# Fitting a minibinder to an ABM domain-containing protein

The binder covers a helical surface of its target, an ABM domain-containing protein, where alanines lie among larger polar and hydrophobic side chains. The 83-residue minibinder meets this surface with its helices 1 and 2. All structures and binding effects described here come from computer prediction, not laboratory measurement.

Target sequence: MITEIATLRIDSAKSAEFEAAVAAAATYFKADAGCHGMSLEKVIEDPGVYNLRVLWETVEAHTVGFRGSDNFQQWRALAGPFFIEPPKVVHCETVGNYF

Starting binder: QKNFYMSLPVKNIIIFLNAAYESYKQNPGELGKIIRIYANILENFDLEDLEEALKVIEKMDEEERKLMRKILEKAIKRVKKRQ

Predicted starting complex, target first:
């Protein structure tokens, strides 16, 4: 299991609409066999910024499997119009669960 | 849920309407807010696609259809007013 963290920037005036669009698109992540979790975090210090956290089996489950799928195209169609800049993506391993 | 062939815009409208109904089930007391948010999303679609979505939802259960129609009609009214 690895965690994708995608930093997304949107017009904060459209936050409610963006959050609804991400919720609607969650089904496309849920349908992907390599995906095991998805959540959206709003950055408190910068309300137009969000972190999308996605649990993948591997980096390649995200970057090859999902991104090469029709499910990715549907995610992009619903959420992509809100992005005012390209998402910034990193992949992380958990080094400890402390409590 | 039946997956008929639909154009991509109409399919996306239906996905948003289903999401609106799921949100209503989770938070019934927020009906007015739900209608407003999803109408704001849907008013960015073409009138032709919104009107086609009205036909598609006629096959849904009465409870789902009632909410989805309110959202669609609000979006359609806004799109027509801009023209």
């Amino acid at each position: 299991m690895i965690t994708e963290i995608a930093t997304l920037r949107i017009d904060s005036a459209k936050s409610a609409e963006f959050e609804a669009a991400v919720a609607a698109a969650a089904t496309y992540f849920k349908a992907d066999a390599g995906c095991h979790g998805m959540s959206l975090e709003k950055v408190i210090e910068d309300p137009g910024v969000y972190n999308l956290r996605v649990l993948w089996e591997t980096v390649e489950a995200h970057t090859v499997g999902f991104r090469g799928s029709d499910n990715f195209q549907q995610w992009r169609a619903l959420a992509g119009p809100f992005f005012i800049e390209p998402p910034k993506v990193v992949h992380c391993e958990t080094v400890g669960n402390y409590f | 849920q039946k997956n008929f062939y639909m154009s991509l815009p109409v399919k996306n409208i239906i996905i948003f309407l289903n999401a609106a109904y799921e949100s209503y089930k989770q938070n019934p007391g927020e009906l007015g807010k739900i209608i407003r948010i999803y109408a704001n999303i849907l008013e960015n679609f073409d009138l032709e696609d919104l009107e086609e979505a009205l036909k598609v939802i006629e096959k849904m259960d009465e409870e789902e259809r009632k909410l989805m129609r309110k959202i669609l009609e609000k979006a359609i009214k806004r799109v027509k007013k801009r023209q």

Each round swaps binder residues in the parent, the best design so far, and is compared with that parent.

## Round 1

On binder helix 1, I15 rests against target A24 and Y28, and A19 against A24. Are I15M and A19L together beneficial, detrimental or neutral?

Prediction: Detrimental. The variant has no reliable placement on the target. Longer side chains may crowd target A24, though neither swap is tested alone.

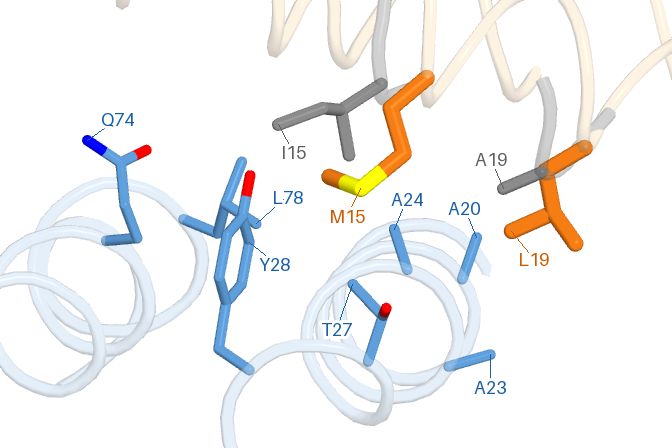
I15M and A19L near target A24 and Y28, with old side chains gray, new ones orange and target residues blue. Throughout, dashed lines are the polar contacts of just the one model drawn; a bond that most other predictions lack is treated as absent in the text.

## Round 2

I41, on binder helix 2, leans on target E17. How does predicted affinity change with I41N?

Prediction: It falls, and the binding position becomes uncertain. A polar amide may be a poor cover for the carbon stretch of the glutamate side chain.

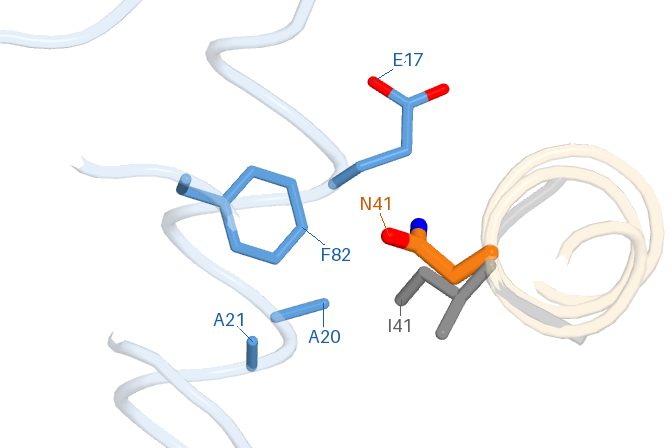
I41N, laid onto the parent's pose, near target E17, A20 and A21.

## Round 3

Binder K11, on helix 1, has no stable target contact, while N40, on helix 2, touches and hydrogen-bonds to target E17. Is there any binding benefit from K11R with N40R?

Prediction: None; the pair is a liability. No dependable complex emerges. Losing the short amide beside E17 could matter, but the two effects cannot be separated here.

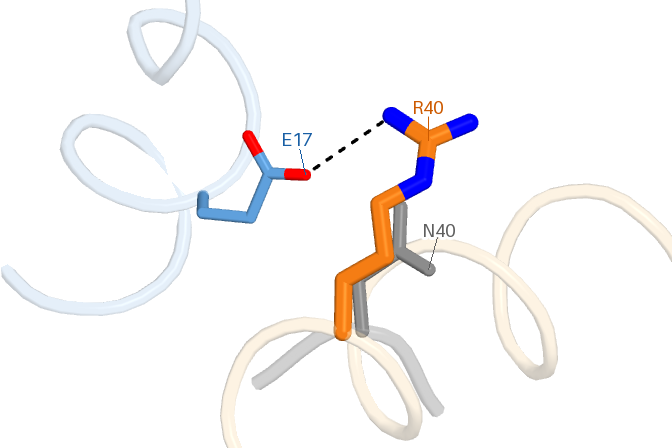
N40R beside target E17.

## Round 4

Binder L8, on helix 1, only grazes target Q74. Is the L8Y variant expected to bind worse than the parent?

Prediction: No, it is far better, and becomes the parent. Y8 settles against Q74. Binder N12 now touches target Y28 and hydrogen-bonds to both Y28 and Q74, while binder A19 leaves target A24. Replacing leucine seems to reseat helix 1, so the gain may extend beyond the ring itself.

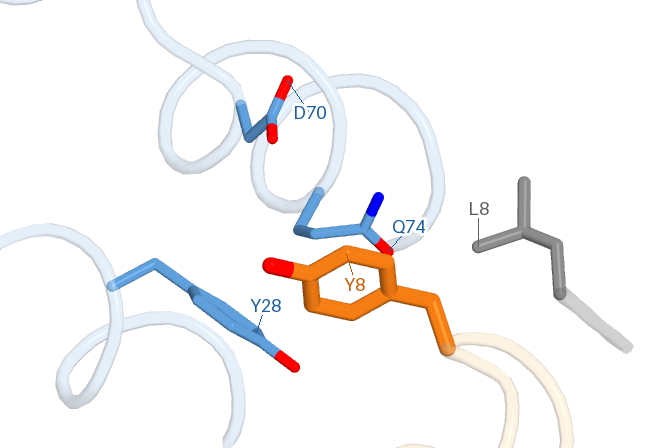
L8Y among target Y28, D70 and Q74.

## Round 5

Binder Y8 lies against target Q74, and I37, on helix 2, against target A16 and E17. What do Y8L and I37H do to complex formation?

Prediction: It is strongly disfavoured, with no trustworthy pose. Y8L undoes the previous gain, and histidine puts a polar ring at an aliphatic contact. Both may contribute.

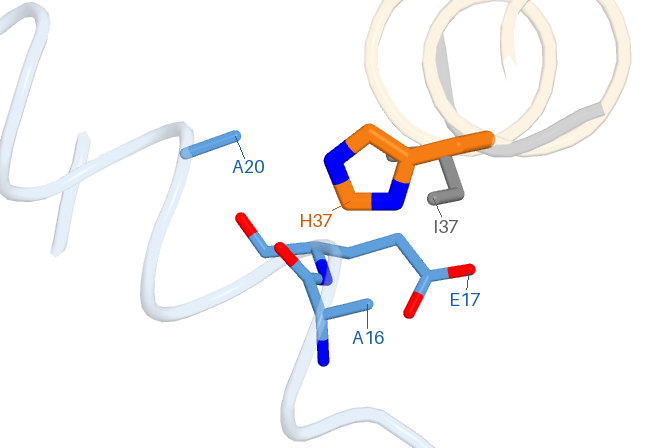
I37H, laid onto the parent's pose, near target A16, E17 and A20.

## Round 6

Y38, on binder helix 2, covers target A20. Does Y38F raise predicted binding?

Prediction: It doesn't; it lowers it sharply. F38 only brushes A20. Binder N12 loses its hold on target Y28 and its hydrogen bond to Q74, while binder Y5 meets target G80. Removing the hydroxyl appears to shift this parent's seating, though the contacts don't show why.

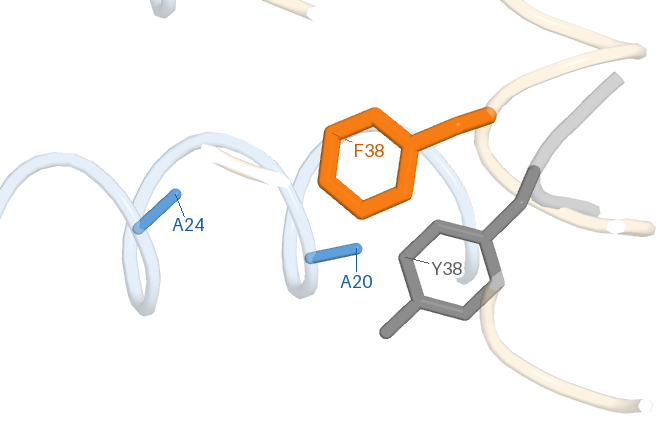
Y38F beside target A20 and A24.

## Round 7

Binder N40 still touches and hydrogen-bonds to target E17. Which label fits N40R alone: beneficial, detrimental or neutral?

Prediction: Highly detrimental. R40 lies against E17 and forms a salt bridge with it. An exposed charge pair may not repay the cost of ordering a long, flexible side chain where a compact one fitted.

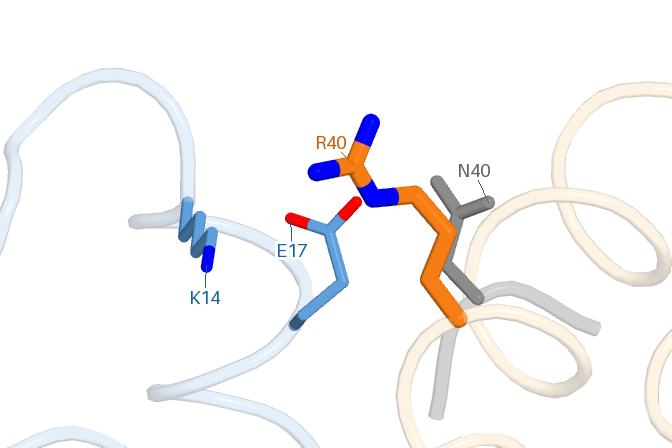
N40R near target K14 and E17.

## Round 8

F16, on binder helix 1, nestles among target A21, A24 and L78, and binder N40 bonds to target E17. What happens to predicted affinity with F16Y and N40L?

Prediction: It falls steeply, and the binder finds no convincing position. Tyrosine brings a hydroxyl to a nonpolar patch, and leucine's side chain cannot hydrogen-bond to E17. Either could be responsible.

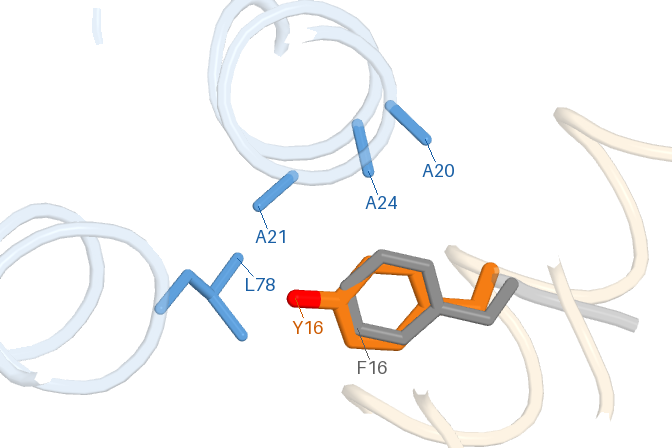
F16Y among target A20, A21, A24 and L78.

## Round 9

Binder F16 contacts target A21, A24 and L78, and binder I37 contacts target A16 and E17. Do F16M and I37L bring any binding benefit?

Prediction: No, they do harm. Both new residues keep those partners. Binder Y8 gains target D70, with a hydrogen bond, and Q73, but binder N12 loses its packing against Y28 and its bond to Q74. That trade may be unfavourable, and neither swap can be singled out.

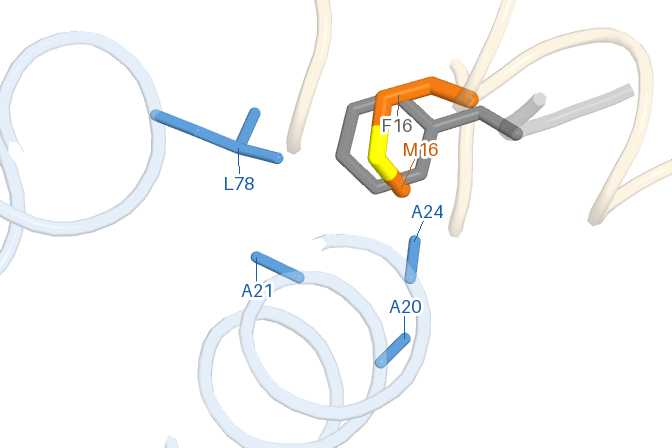
F16M among target A20, A21, A24 and L78.

## Round 10

Binder I37 sits against target A16 and E17, and binder I41 against E17. With I37V and I41V, is predicted binding worse than the parent's?

Prediction: No, it is better, and both swaps carry forward. The valines keep the same partners, so the contacts don't explain the gain. Shorter branched side chains may together let helix 2 fit more comfortably.

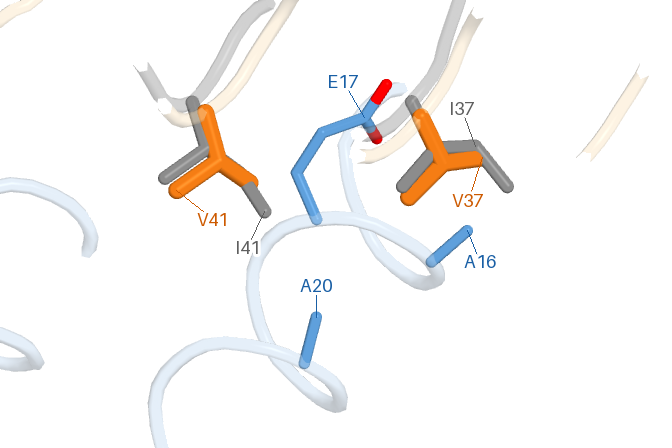
I37V and I41V facing target A16, E17 and A20.

## Round 11

Binder K11 now skims target Y28, while binder Y38 rests on target A20. How do K11Q and Y38F affect complex formation?

Prediction: It is heavily disfavoured, and no clear binding arrangement remains. Y38F was costly in round 6 and may be again, but losing the lysine could also matter.

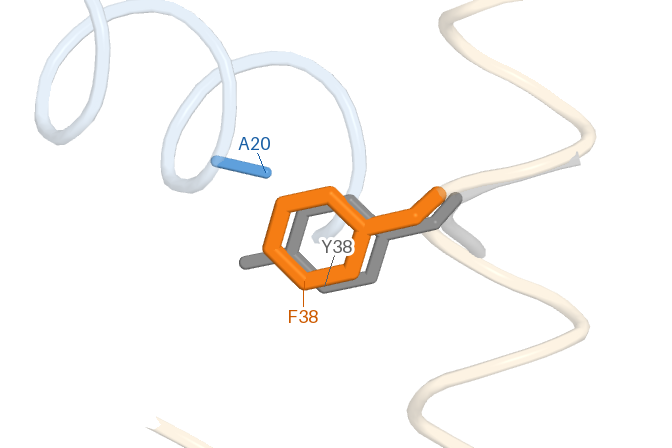
Y38F beside target A20.

## Round 12

Binder I15 presses against target A24 and Y28. Does I15A raise predicted binding?

Prediction: It does, and the swap is kept. A15 still touches target A24, and binder A19 reaches target A23, although binder Y8 loses a contact with Y28. A lone methyl group probably lets helix 1 sit closer to the alanines.

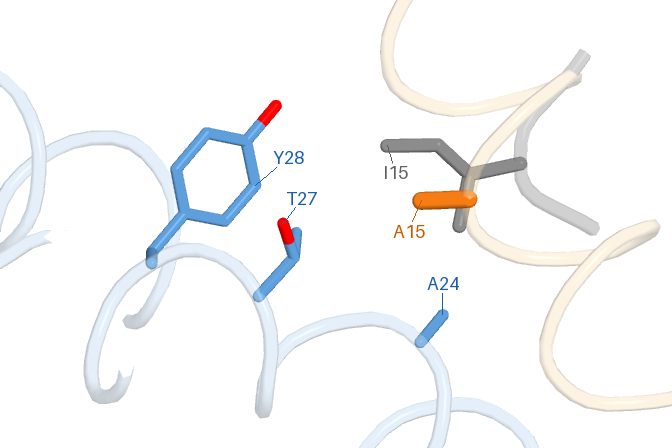
I15A near target A24, T27 and Y28.

## Round 13

Binder F16 now spans target A20, A21, A24 and L78, while E22, also on helix 1, has no lasting target contact. Are F16L and E22D beneficial, detrimental or neutral?

Prediction: Beneficial, and the pair enters the parent. L16 keeps only A24 and L78, and D22 likewise makes no stable contact. Binder Y8 gains packing and a hydrogen bond with target D70, plus a backbone hydrogen bond with Q74, while binder N12 loses a bond to Q74. The smaller leucine may help reseat the helix, but a contribution from D22 cannot be excluded.

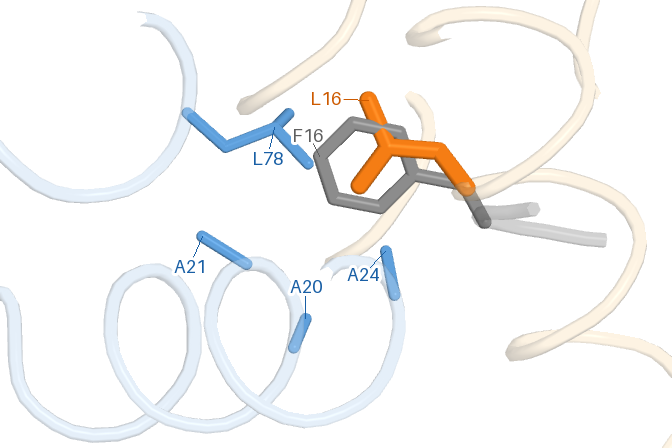
F16L among target A20, A21, A24 and L78.

## Round 14

Binder Y8 touches target D70 and Q74, hydrogen-bonding to the first and making a backbone bond with the second. How does predicted affinity respond to Y8P?

Prediction: It holds about steady, so the parent stays. P8 keeps only the backbone bond, and binder N12 regains its bond to Q74. That may compensate, and it suggests the aromatic ring is dispensable in this parent.

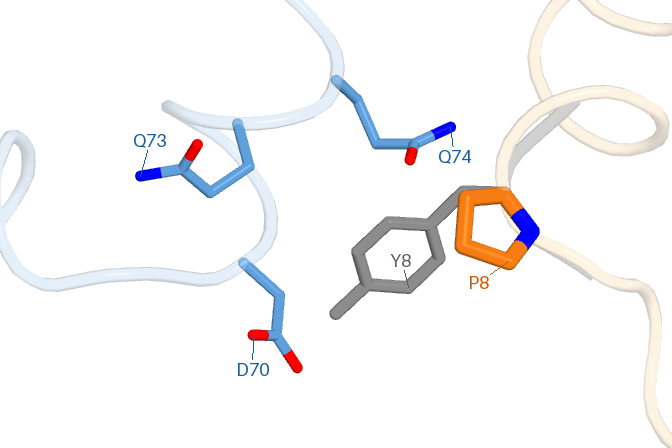
Y8P near target D70, Q73 and Q74.

## Round 15

Binder Y38 still covers target A20. Is there any binding benefit from Y38F in the present parent?

Prediction: No real benefit or harm, and Y38 stays. F38 holds on to A20, and binder N12 gains a hydrogen bond to target Q74. The contrast with round 6 suggests that the swaps adopted since then make the hydroxyl less important.

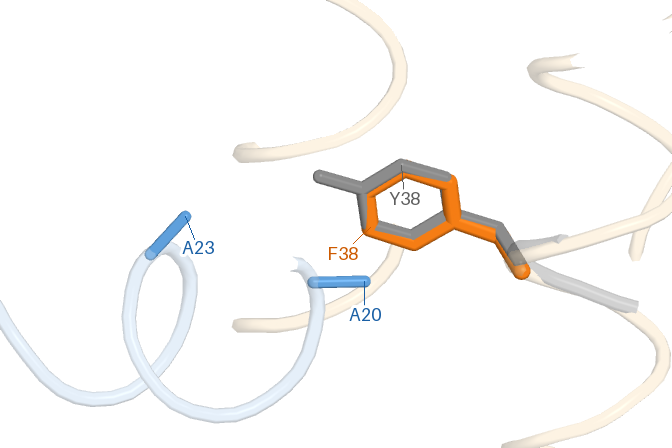
Y38F near target A20 and A23.

## Round 16

Binder Y38 lies on target A20, and binder N40 hydrogen-bonds to target E17. Is the variant with Y38S and N40Q expected to bind worse than the parent?

Prediction: Yes, far worse. S38 has no stable contact, and Q40 scarcely reaches E17. On helix 1, Y8 loses its backbone bond with target Q74, N12 its packing against Y28, and L16 its contact with L78. Weakening both sites on helix 2 apparently loosens the whole interface.

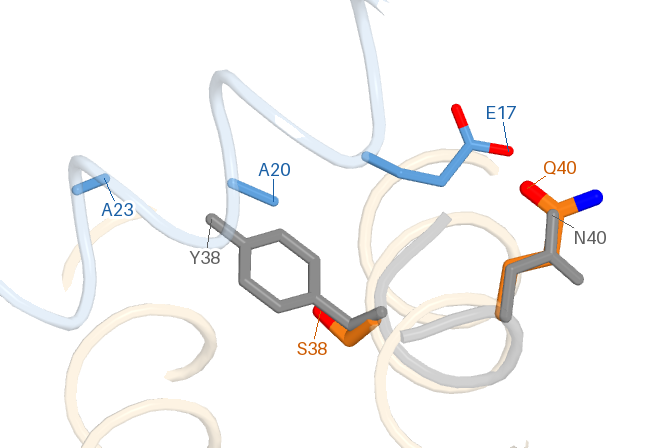
Y38S and N40Q near target E17, A20 and A23.

## Round 17

N44, on binder helix 2, makes no consistent target contact. What does N44R do to complex formation?

Prediction: It is essentially unaffected, so N44 stays. R44 lies against target L78 and hydrogen-bonds to the backbone of A77 and L78. The cost of taking arginine out of water and fixing it in place may offset these contacts.

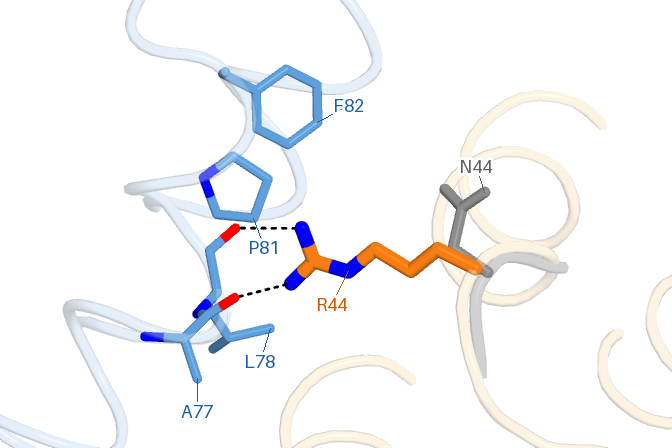
N44R near target A77, L78, P81 and F82.

## What does this target want from a binder?

The best design comes from round 13 and carries L8Y, I15A, F16L, E22D, I37V and I41V. It has a confidently modelled interface and is predicted to bind far better than the starting design.

Final binder: QKNFYMSYPVKNIIALLNAAYDSYKQNPGELGKIIRVYANVLENFDLEDLEEALKVIEKMDEEERKLMRKILEKAIKRVKKRQ

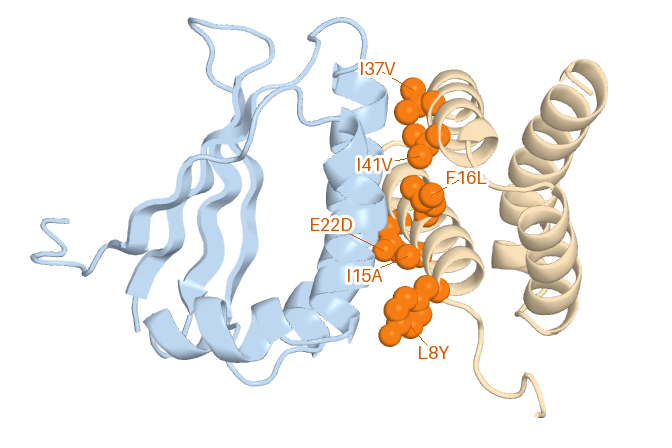
The final complex, with the target pale blue, the binder pale orange and side chains that differ from the start as orange spheres.

On binder helix 1, the predictions favour modest nonpolar side chains over target A23, A24 and L78: alanine at 15 and 19, and leucine at 16. Binder N12, never swapped, hydrogen-bonds to target Y28 and the backbone of Q74, and binder K11 adds a backbone bond with Y28. At binder position 8, beside target D70 and Q74, tyrosine is favoured over leucine, and proline does about as well in the final design.

On helix 2, they favour valines at 37 and 41 around target E17, asparagine at 40 to hydrogen-bond with it, and an aromatic ring at 38 over target A20. Tyrosine is the safer ring, since phenylalanine is tolerated only in the final background.

The predictions argue against extra bulk facing target A24, polar replacements at binder 37 or 41, and replacing binder N40, even to gain a salt bridge. On this surface, a compact fit appears to matter more than added contacts.